# Designing a minibinder for a thioester dehydrase family protein

The target is a thioester dehydrase family protein from Terasakiella.

Target sequence: MWKESKQEPDILAERHQGTLIELDLCPQSDLFQFQGHFPEQPILPGVGQLDWAVRFATDRFSLTQTIAEISQLKFRDLMLPEVQITLKLDLQKEKNRVVFSYTSGEKTFSSGIIKLSDQ

Starting binder: QPWTELELLQPMPGVKKIKYKHLLKYRRYFYEFPYRGFPDGESIEEARAWYRKKLEELRAEMEADAQ

Modelled complex:
Amino acid sequence: MWKESKQEPDILAERHQGTLIELDLCPQSDLFQFQGHFPEQPILPGVGQLDWAVRFATDRFSLTQTIAEISQLKFRDLMLPEVQITLKLDLQKEKNRVVFSYTSGEKTFSSGIIKLSDQ
Amino acid sequence: QPWTELELLQPMPGVKKIKYKHLLKYRRYFYEFPYRGFPDGESIEEARAWYRKKLEELRAEMEADAQ
Repeated sequence: MWKESKQEPDILAERHQGTLIELDLCPQSDLFQFQGHFPEQPILPGVGQLDWAVRFATDRFSLTQTIAEISQLKFRDLMLPEVQITLKLDLQKEKNRVVFSYTSGEKTFSSGIIKLSDQ
Repeated sequence: QPWTELELLQPMPGVKKIKYKHLLKYRRYFYEFPYRGFPDGESIEEARAWYRKKLEELRAEMEADAQ
């Protein structure tokens, strides 16, 4: 089954400060997400980036709400195999959302807002 | 320009918002695509056509739902 392929990046380091969580990730070249038919260069597609952001946010913040939508999406640069990146997750409970971005130093690869359902 | 091409690599170019129900469909199609064609005899071209068709249908669904 296609779900048996590796689908999660290596986690190299993790930092927690208040509502902010940072995960240093390495997207390994043998991940399922790189085995698709996209251009002759492997890249982490936007759907994969969003899937990881939702999975990590749900797990690390122990979210019990469902996800309503992801908004303010920006894809600014390509995420490539074997290139270390940092996923930043900021839980804003008062606004019922998690803000995320994928970065390397001052470069931002992508960002968005995970809006949680009211419940 | 690289930024415009990066938008073409996301599921719906130019889309700034996606409802989670639509993201789950895109996720399903993305994860199904690598396994189409190889054990069952579909060509890679047929598999790519299937995937593009699914994304086009999803884009239409999203547009209809938005307005």

Every structure and every effect on binding described here is a computational prediction, not a measurement.

## Helix 2 and the residues beyond it

Problem: Round 1 makes the mutation P34->V in the binder's helix 2, where proline packs against target F32. How does it compare with the starting binder?

Solution: The calculation favors it, and it becomes the parent sequence, the best design so far and the basis for further mutations. V34 reaches target W2 and Q35 as well as F32, while binder Y31 switches its hydrogen bond from target D51 to Q7. Valine probably helps through wider packing and by restoring the backbone NH that proline lacks.

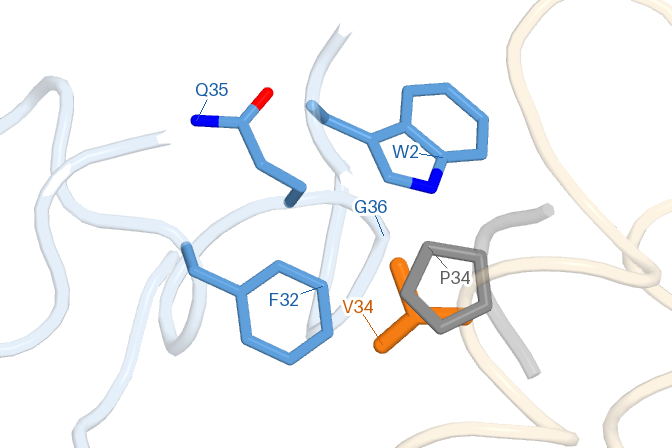
P34->V beside target W2, F32, Q35 and G36, with the old side chain gray, the new one orange and target residues blue. These views use one predicted model apiece and draw its polar contacts as dashes; a bond that most other predictions lack is treated as absent in the text.

Problem: Binder R27, in helix 2, touches target V47 and forms a salt bridge with D51, close to the like-charged R55. What does R27->K do in round 2?

Solution: The prediction is essentially unchanged, so R27 stays. Lysine keeps both the salt bridge and the proximity to R55, suggesting that either positive side chain serves.

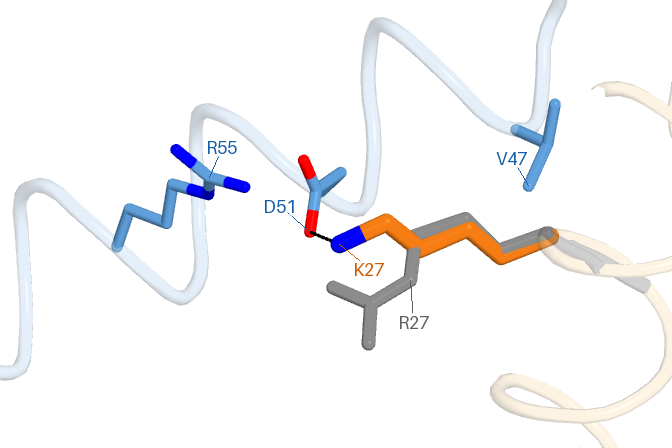
R27->K with target V47, D51 and R55.

Problem: Round 3 combines F38->V and D40->E in a binder loop with R48->Q in helix 3. Binder F38 touches target W2 and Q35, binder D40 has no lasting contact, and R48 packs on target F38 and pairs with target E40. What follows?

Solution: The trio is predicted to stabilize the complex, and all three mutations enter the parent sequence. Q48 still packs on target F38 but loses the salt bridge, and neither new loop residue holds a contact. The contacts do not explain the gain, and no single mutation can be credited.

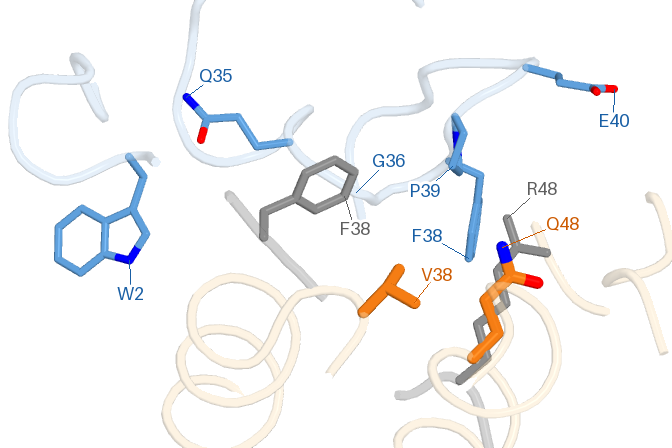
R48->Q and F38->V with target W2, Q35, G36, F38, P39 and E40.

## Helix 1 and the target loop around L78

Problem: Binder L9, in helix 1, lies against target R76, D77 and L78. Y35, in helix 2, covers target M1 and W2, and I44, in helix 3, grazes target P39. How does round 4 fare with L9->T, Y35->R and I44->F?

Solution: It comes out behind in the prediction. F44 packs on P39, but T9 loses hold of the target, R35 keeps only W2, and binder Y26 loses its hydrogen bond to the backbone of target V47. Lost leucine packing is one plausible cause among several.

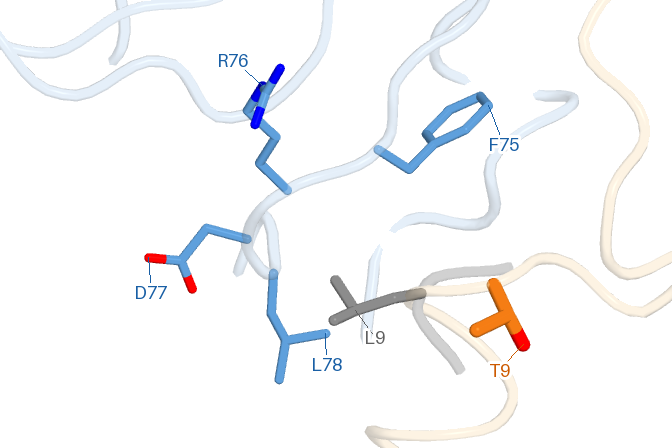
L9->T with target F75, R76, D77 and L78.

Problem: Round 5 makes L9->N alone, at the same contact with target R76, D77 and L78. What is the effect?

Solution: By the model, this variant is less likely to bind. Asparagine is close to leucine in size but polar, and it makes no steady contact. The site appears to want a nonpolar side chain.

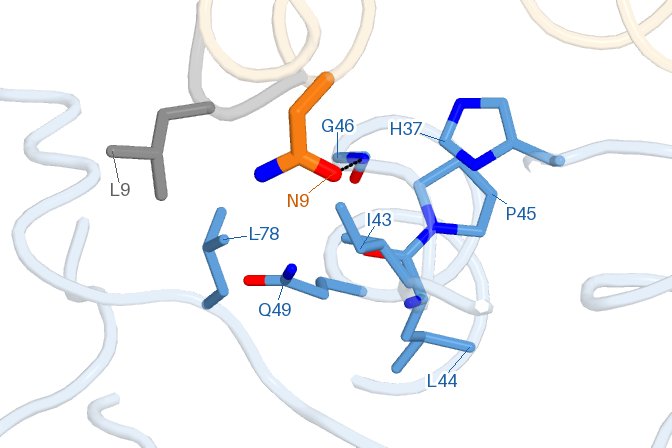
L9->N, with the old binder laid onto the new pose, near target H37, I43, P45, G46 and L78.

Problem: Round 6 brings together L9->V, K17->A and Y35->I. Binder L9 meets the target's L78 loop, and Y35 meets M1 and W2. K17, in the binder's strand, packs on target E69 and S71 and forms a salt bridge with E69. Where does this variant land?

Solution: It comes out level, and the parent sequence is kept. V9 packs on target F75 and L78, A17 on S71, and I35 on W2. A smaller nonpolar residue seems acceptable at position 9, and the E69 salt bridge looks dispensable in this combination.

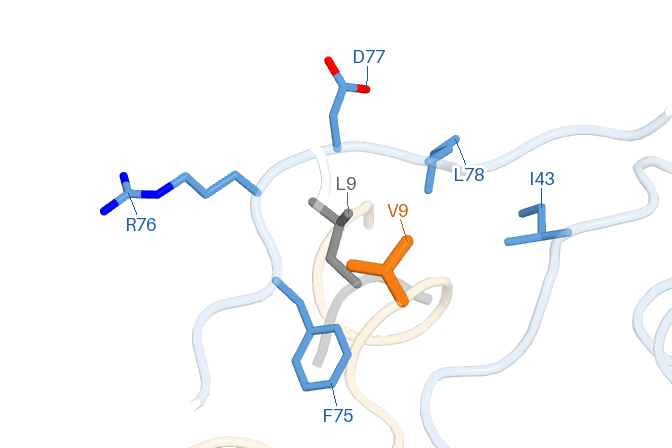
L9->V with target I43, F75, R76, D77 and L78.

## Helix 2 and its neighbors

Problem: Binder L23, in helix 2, rests on target L50. What happens with L23->P in round 7?

Solution: The calculation strongly disfavors it and finds no reliable placement for the binder. Proline probably distorts the helix as well as removing a leucine-to-leucine contact.

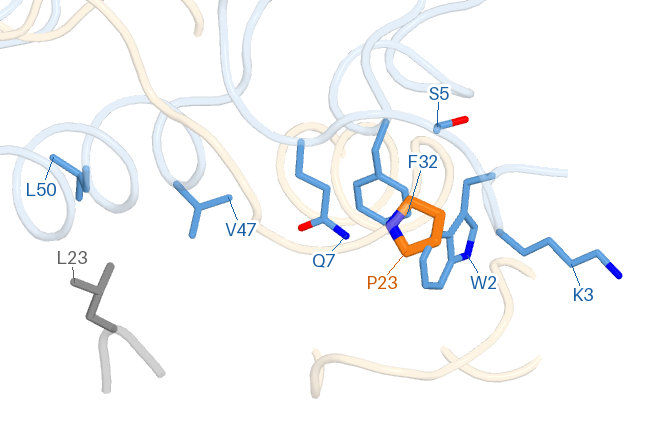
L23->P, laid onto the parent's pose, with nearby target residues including F32, V47 and L50.

Problem: Round 8 makes L8->Y in helix 1, with Y26->V and R27->S in helix 2. Binder L8 touches target I43, Y26 packs on G46 and V47 and hydrogen-bonds to the V47 backbone, and R27 pairs with D51. How does the complex respond?

Solution: A large destabilization is predicted. Y8 lies on target H37 and F38 instead, V26 keeps only its packing on V47, and S27 just brushes that residue. Losing the hydrogen bond and salt bridge together may be costly, though the mutations cannot be judged separately.

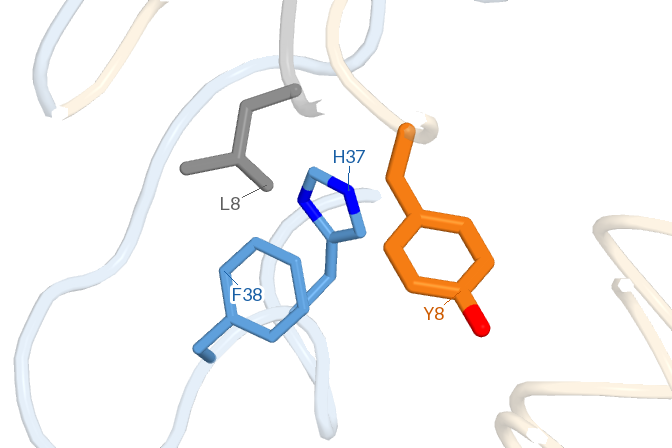
L8->Y, with the old binder laid onto the new pose, beside target H37 and F38.

Problem: Round 9 tries L9->W, K17->V and F33->L. Binder L9 contacts target R76, D77 and L78, K17 contacts E69 and S71, and F33, in helix 2, lies on G36 and H37. What is the result?

Solution: The variant falls far behind in the prediction. W9 and V17 keep the same packing partners, but the salt bridge goes and L33 only skims G36 and H37. Since round 6 tolerated losing that bridge, tryptophan's bulk or the missing F33 ring are likelier causes, though neither is isolated.

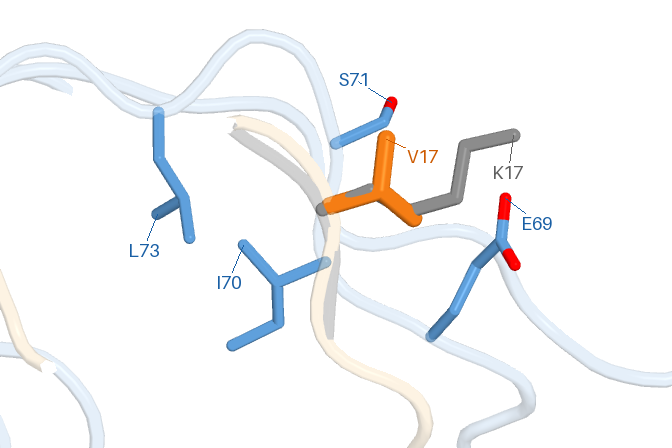
K17->V with target E69, I70, S71 and L73.

Problem: Round 10 makes R27->I, replacing the binder arginine that pairs with target D51 and sits near R55. How does it compare?

Solution: Isoleucine is disfavored by the calculation. It packs on target V47 and D51 but cannot form a salt bridge, and other contacts rearrange. Because lysine was tolerated, a positive charge seems worth more here than added nonpolar packing.

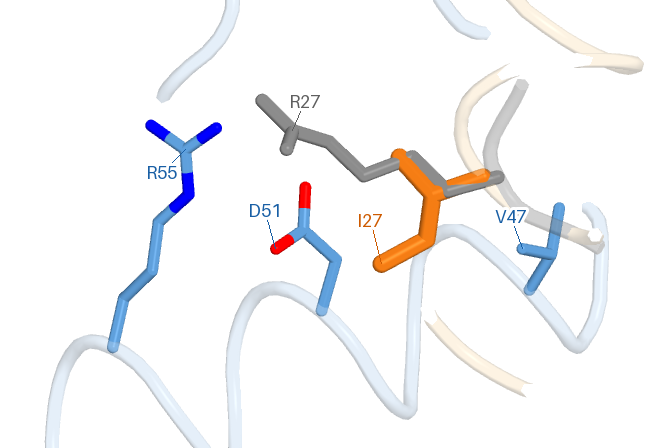
R27->I with target V47, D51 and R55.

Problem: Binder Y20, in helix 2, packs on target I67 and makes a backbone hydrogen bond with A68. What does Y20->M change in round 11?

Solution: The model sees little difference, and Y20 stays. Methionine keeps both interactions, so the aromatic ring appears unnecessary.

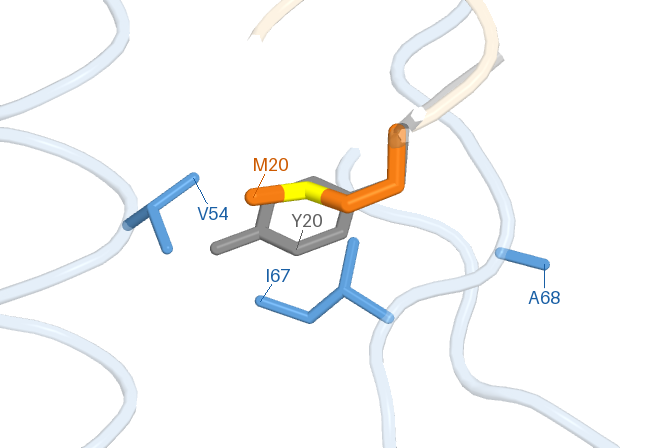
Y20->M with target V54, I67 and A68.

## The binder's strand and the patch around target F32

Problem: Round 12 combines L9->A, K17->E and I18->T. Binder L9 lies on the target's L78 loop and K17 pairs with E69. I18, also in the strand, packs on target L73 and makes a backbone hydrogen bond with I70. What is predicted?

Solution: This variant is much less likely to bind, by the model, and adopts a different pose. A9 scarcely reaches target F75, while E17 and T18 make no stable contact. Reduced nonpolar packing and repulsion between binder E17 and target E69 could both contribute.

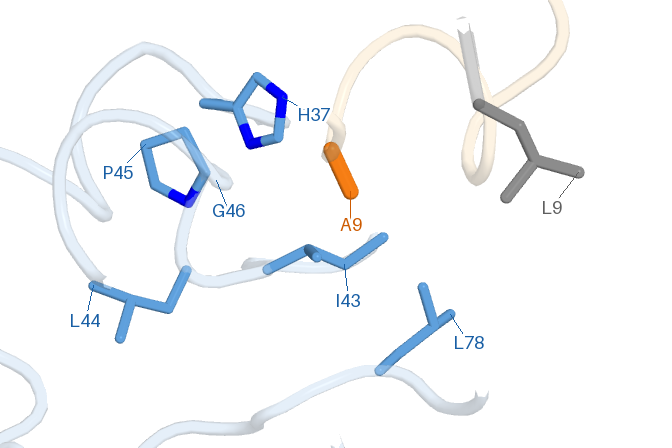
L9->A, with the old binder laid onto the new pose, near target H37, I43, P45, G46 and L78.

Problem: Binder F30, in helix 2, sits among target F32, Q33, H37, P45 and V47. How does F30->L fare in round 13?

Solution: It is predicted to destabilize the complex severely. L30 keeps H37, P45 and V47 but loses F32 and Q33, and binder L9 and Y26 also shed contacts. Being hydrophobic is apparently not enough: the broad, flat ring probably fills this site in a way leucine cannot.

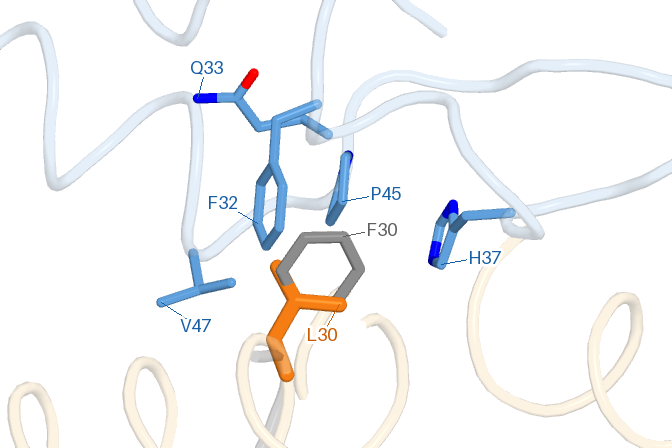
F30->L with target F32, Q33, H37, P45 and V47.

Problem: Binder K16, in the loop before the strand, hydrogen-bonds through its backbone to target Q72 and L73. What comes of K16->R in round 14?

Solution: The calculation has no clear preference, so K16 remains. Arginine comes near the like-charged target K74 but preserves the backbone bonds, which probably matter more than the side chain.

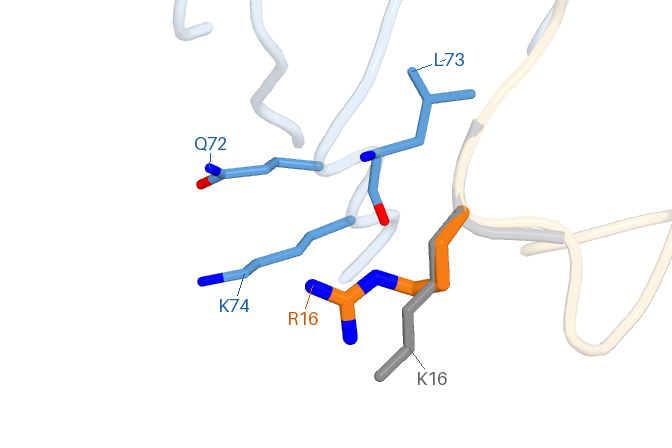
K16->R with target Q72, L73 and K74.

Problem: Round 15 joins K16->R with I18->M and F30->I. Binder K16 bonds to the backbone of target Q72 and L73, I18 engages I70 and L73, and F30 occupies the site between F32 and V47. What happens?

Solution: The set is heavily disfavored by the calculation, and the pose shifts. R16 and M18 keep their backbone bonds, with M18 now packing on target L50 and I70, but I30 touches only F32. K16->R was neutral alone, and round 13 points to the lost ring, although M18 may share the cost.

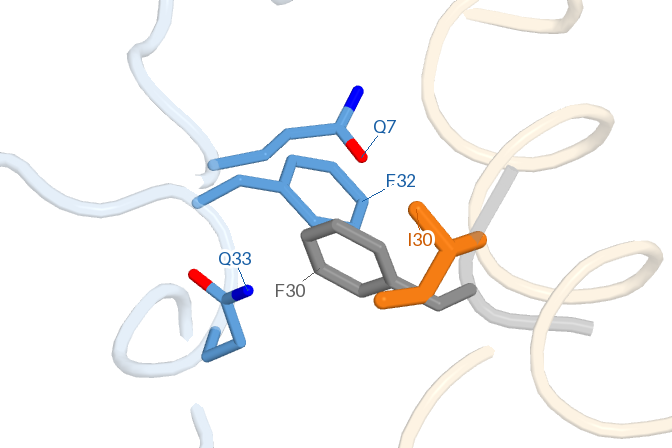
F30->I, with the old binder laid onto the new pose, beside target Q7, F32 and Q33.

Problem: Round 16 makes L23->I, F30->Y and Y31->D, all in helix 2. Binder L23 rests on target L50, F30 fills the site beside F32, and Y31 packs on F32 and hydrogen-bonds to Q7. How does this variant compare?

Solution: It comes out far behind in the prediction, with no dependable pose from which to read contacts. Branching near the backbone at 23, an added hydroxyl at 30 or a charge in place of the ring at 31 could each be responsible.

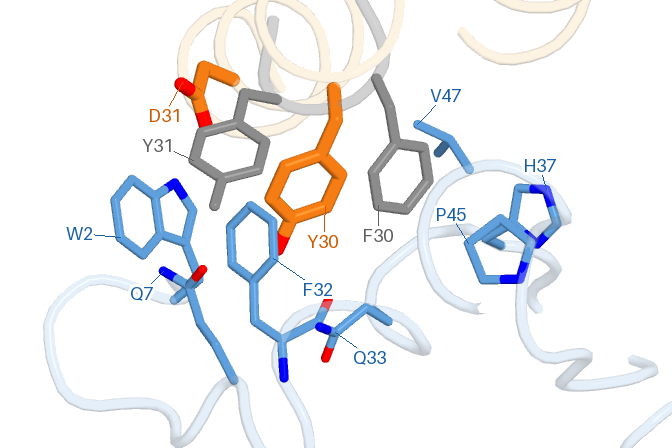
F30->Y and Y31->D, laid onto the parent's pose, with target W2, Q7, F32, Q33, H37, P45 and V47.

## What this target wants

The best design is the parent sequence from round 3, carrying P34->V, F38->V, D40->E and R48->Q. By the model, it is far more likely to bind than the starting binder, and its interface is predicted with confidence.

Final binder: QPWTELELLQPMPGVKKIKYKHLLKYRRYFYEFVYRGVPEGESIEEAQAWYRKKLEELRAEMEADAQ

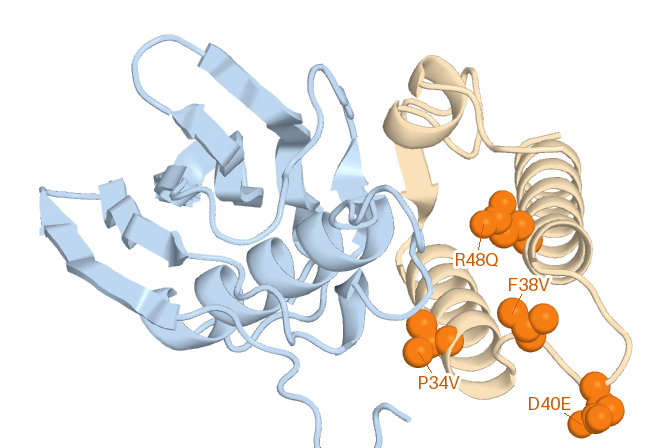
The final complex, with the target pale blue, the binder pale orange and the side chains that differ from the start as orange spheres.

The predictions favor a binder whose helix 2 sets phenylalanine at position 30 among target F32, H37, P45 and V47, with arginine or lysine at 27 facing target D51. They favor valine over proline at 34, and a medium-sized nonpolar residue at 9 against target L78. Binder L23, Y26, Y31 and F33 look worth keeping, although the last three were changed only in combinations.

Binder positions 16, 18 and 20 hold the edge of a target strand through backbone hydrogen bonds. Arginine is tolerated at 16 and methionine at 20, while isoleucine remains the safest choice at 18.

The calculations argue against aliphatic replacements for F30, polar residues at 9, an uncharged residue at 27 and proline at 23. More tentatively, they also disfavor a negative charge at 17, opposite target E69.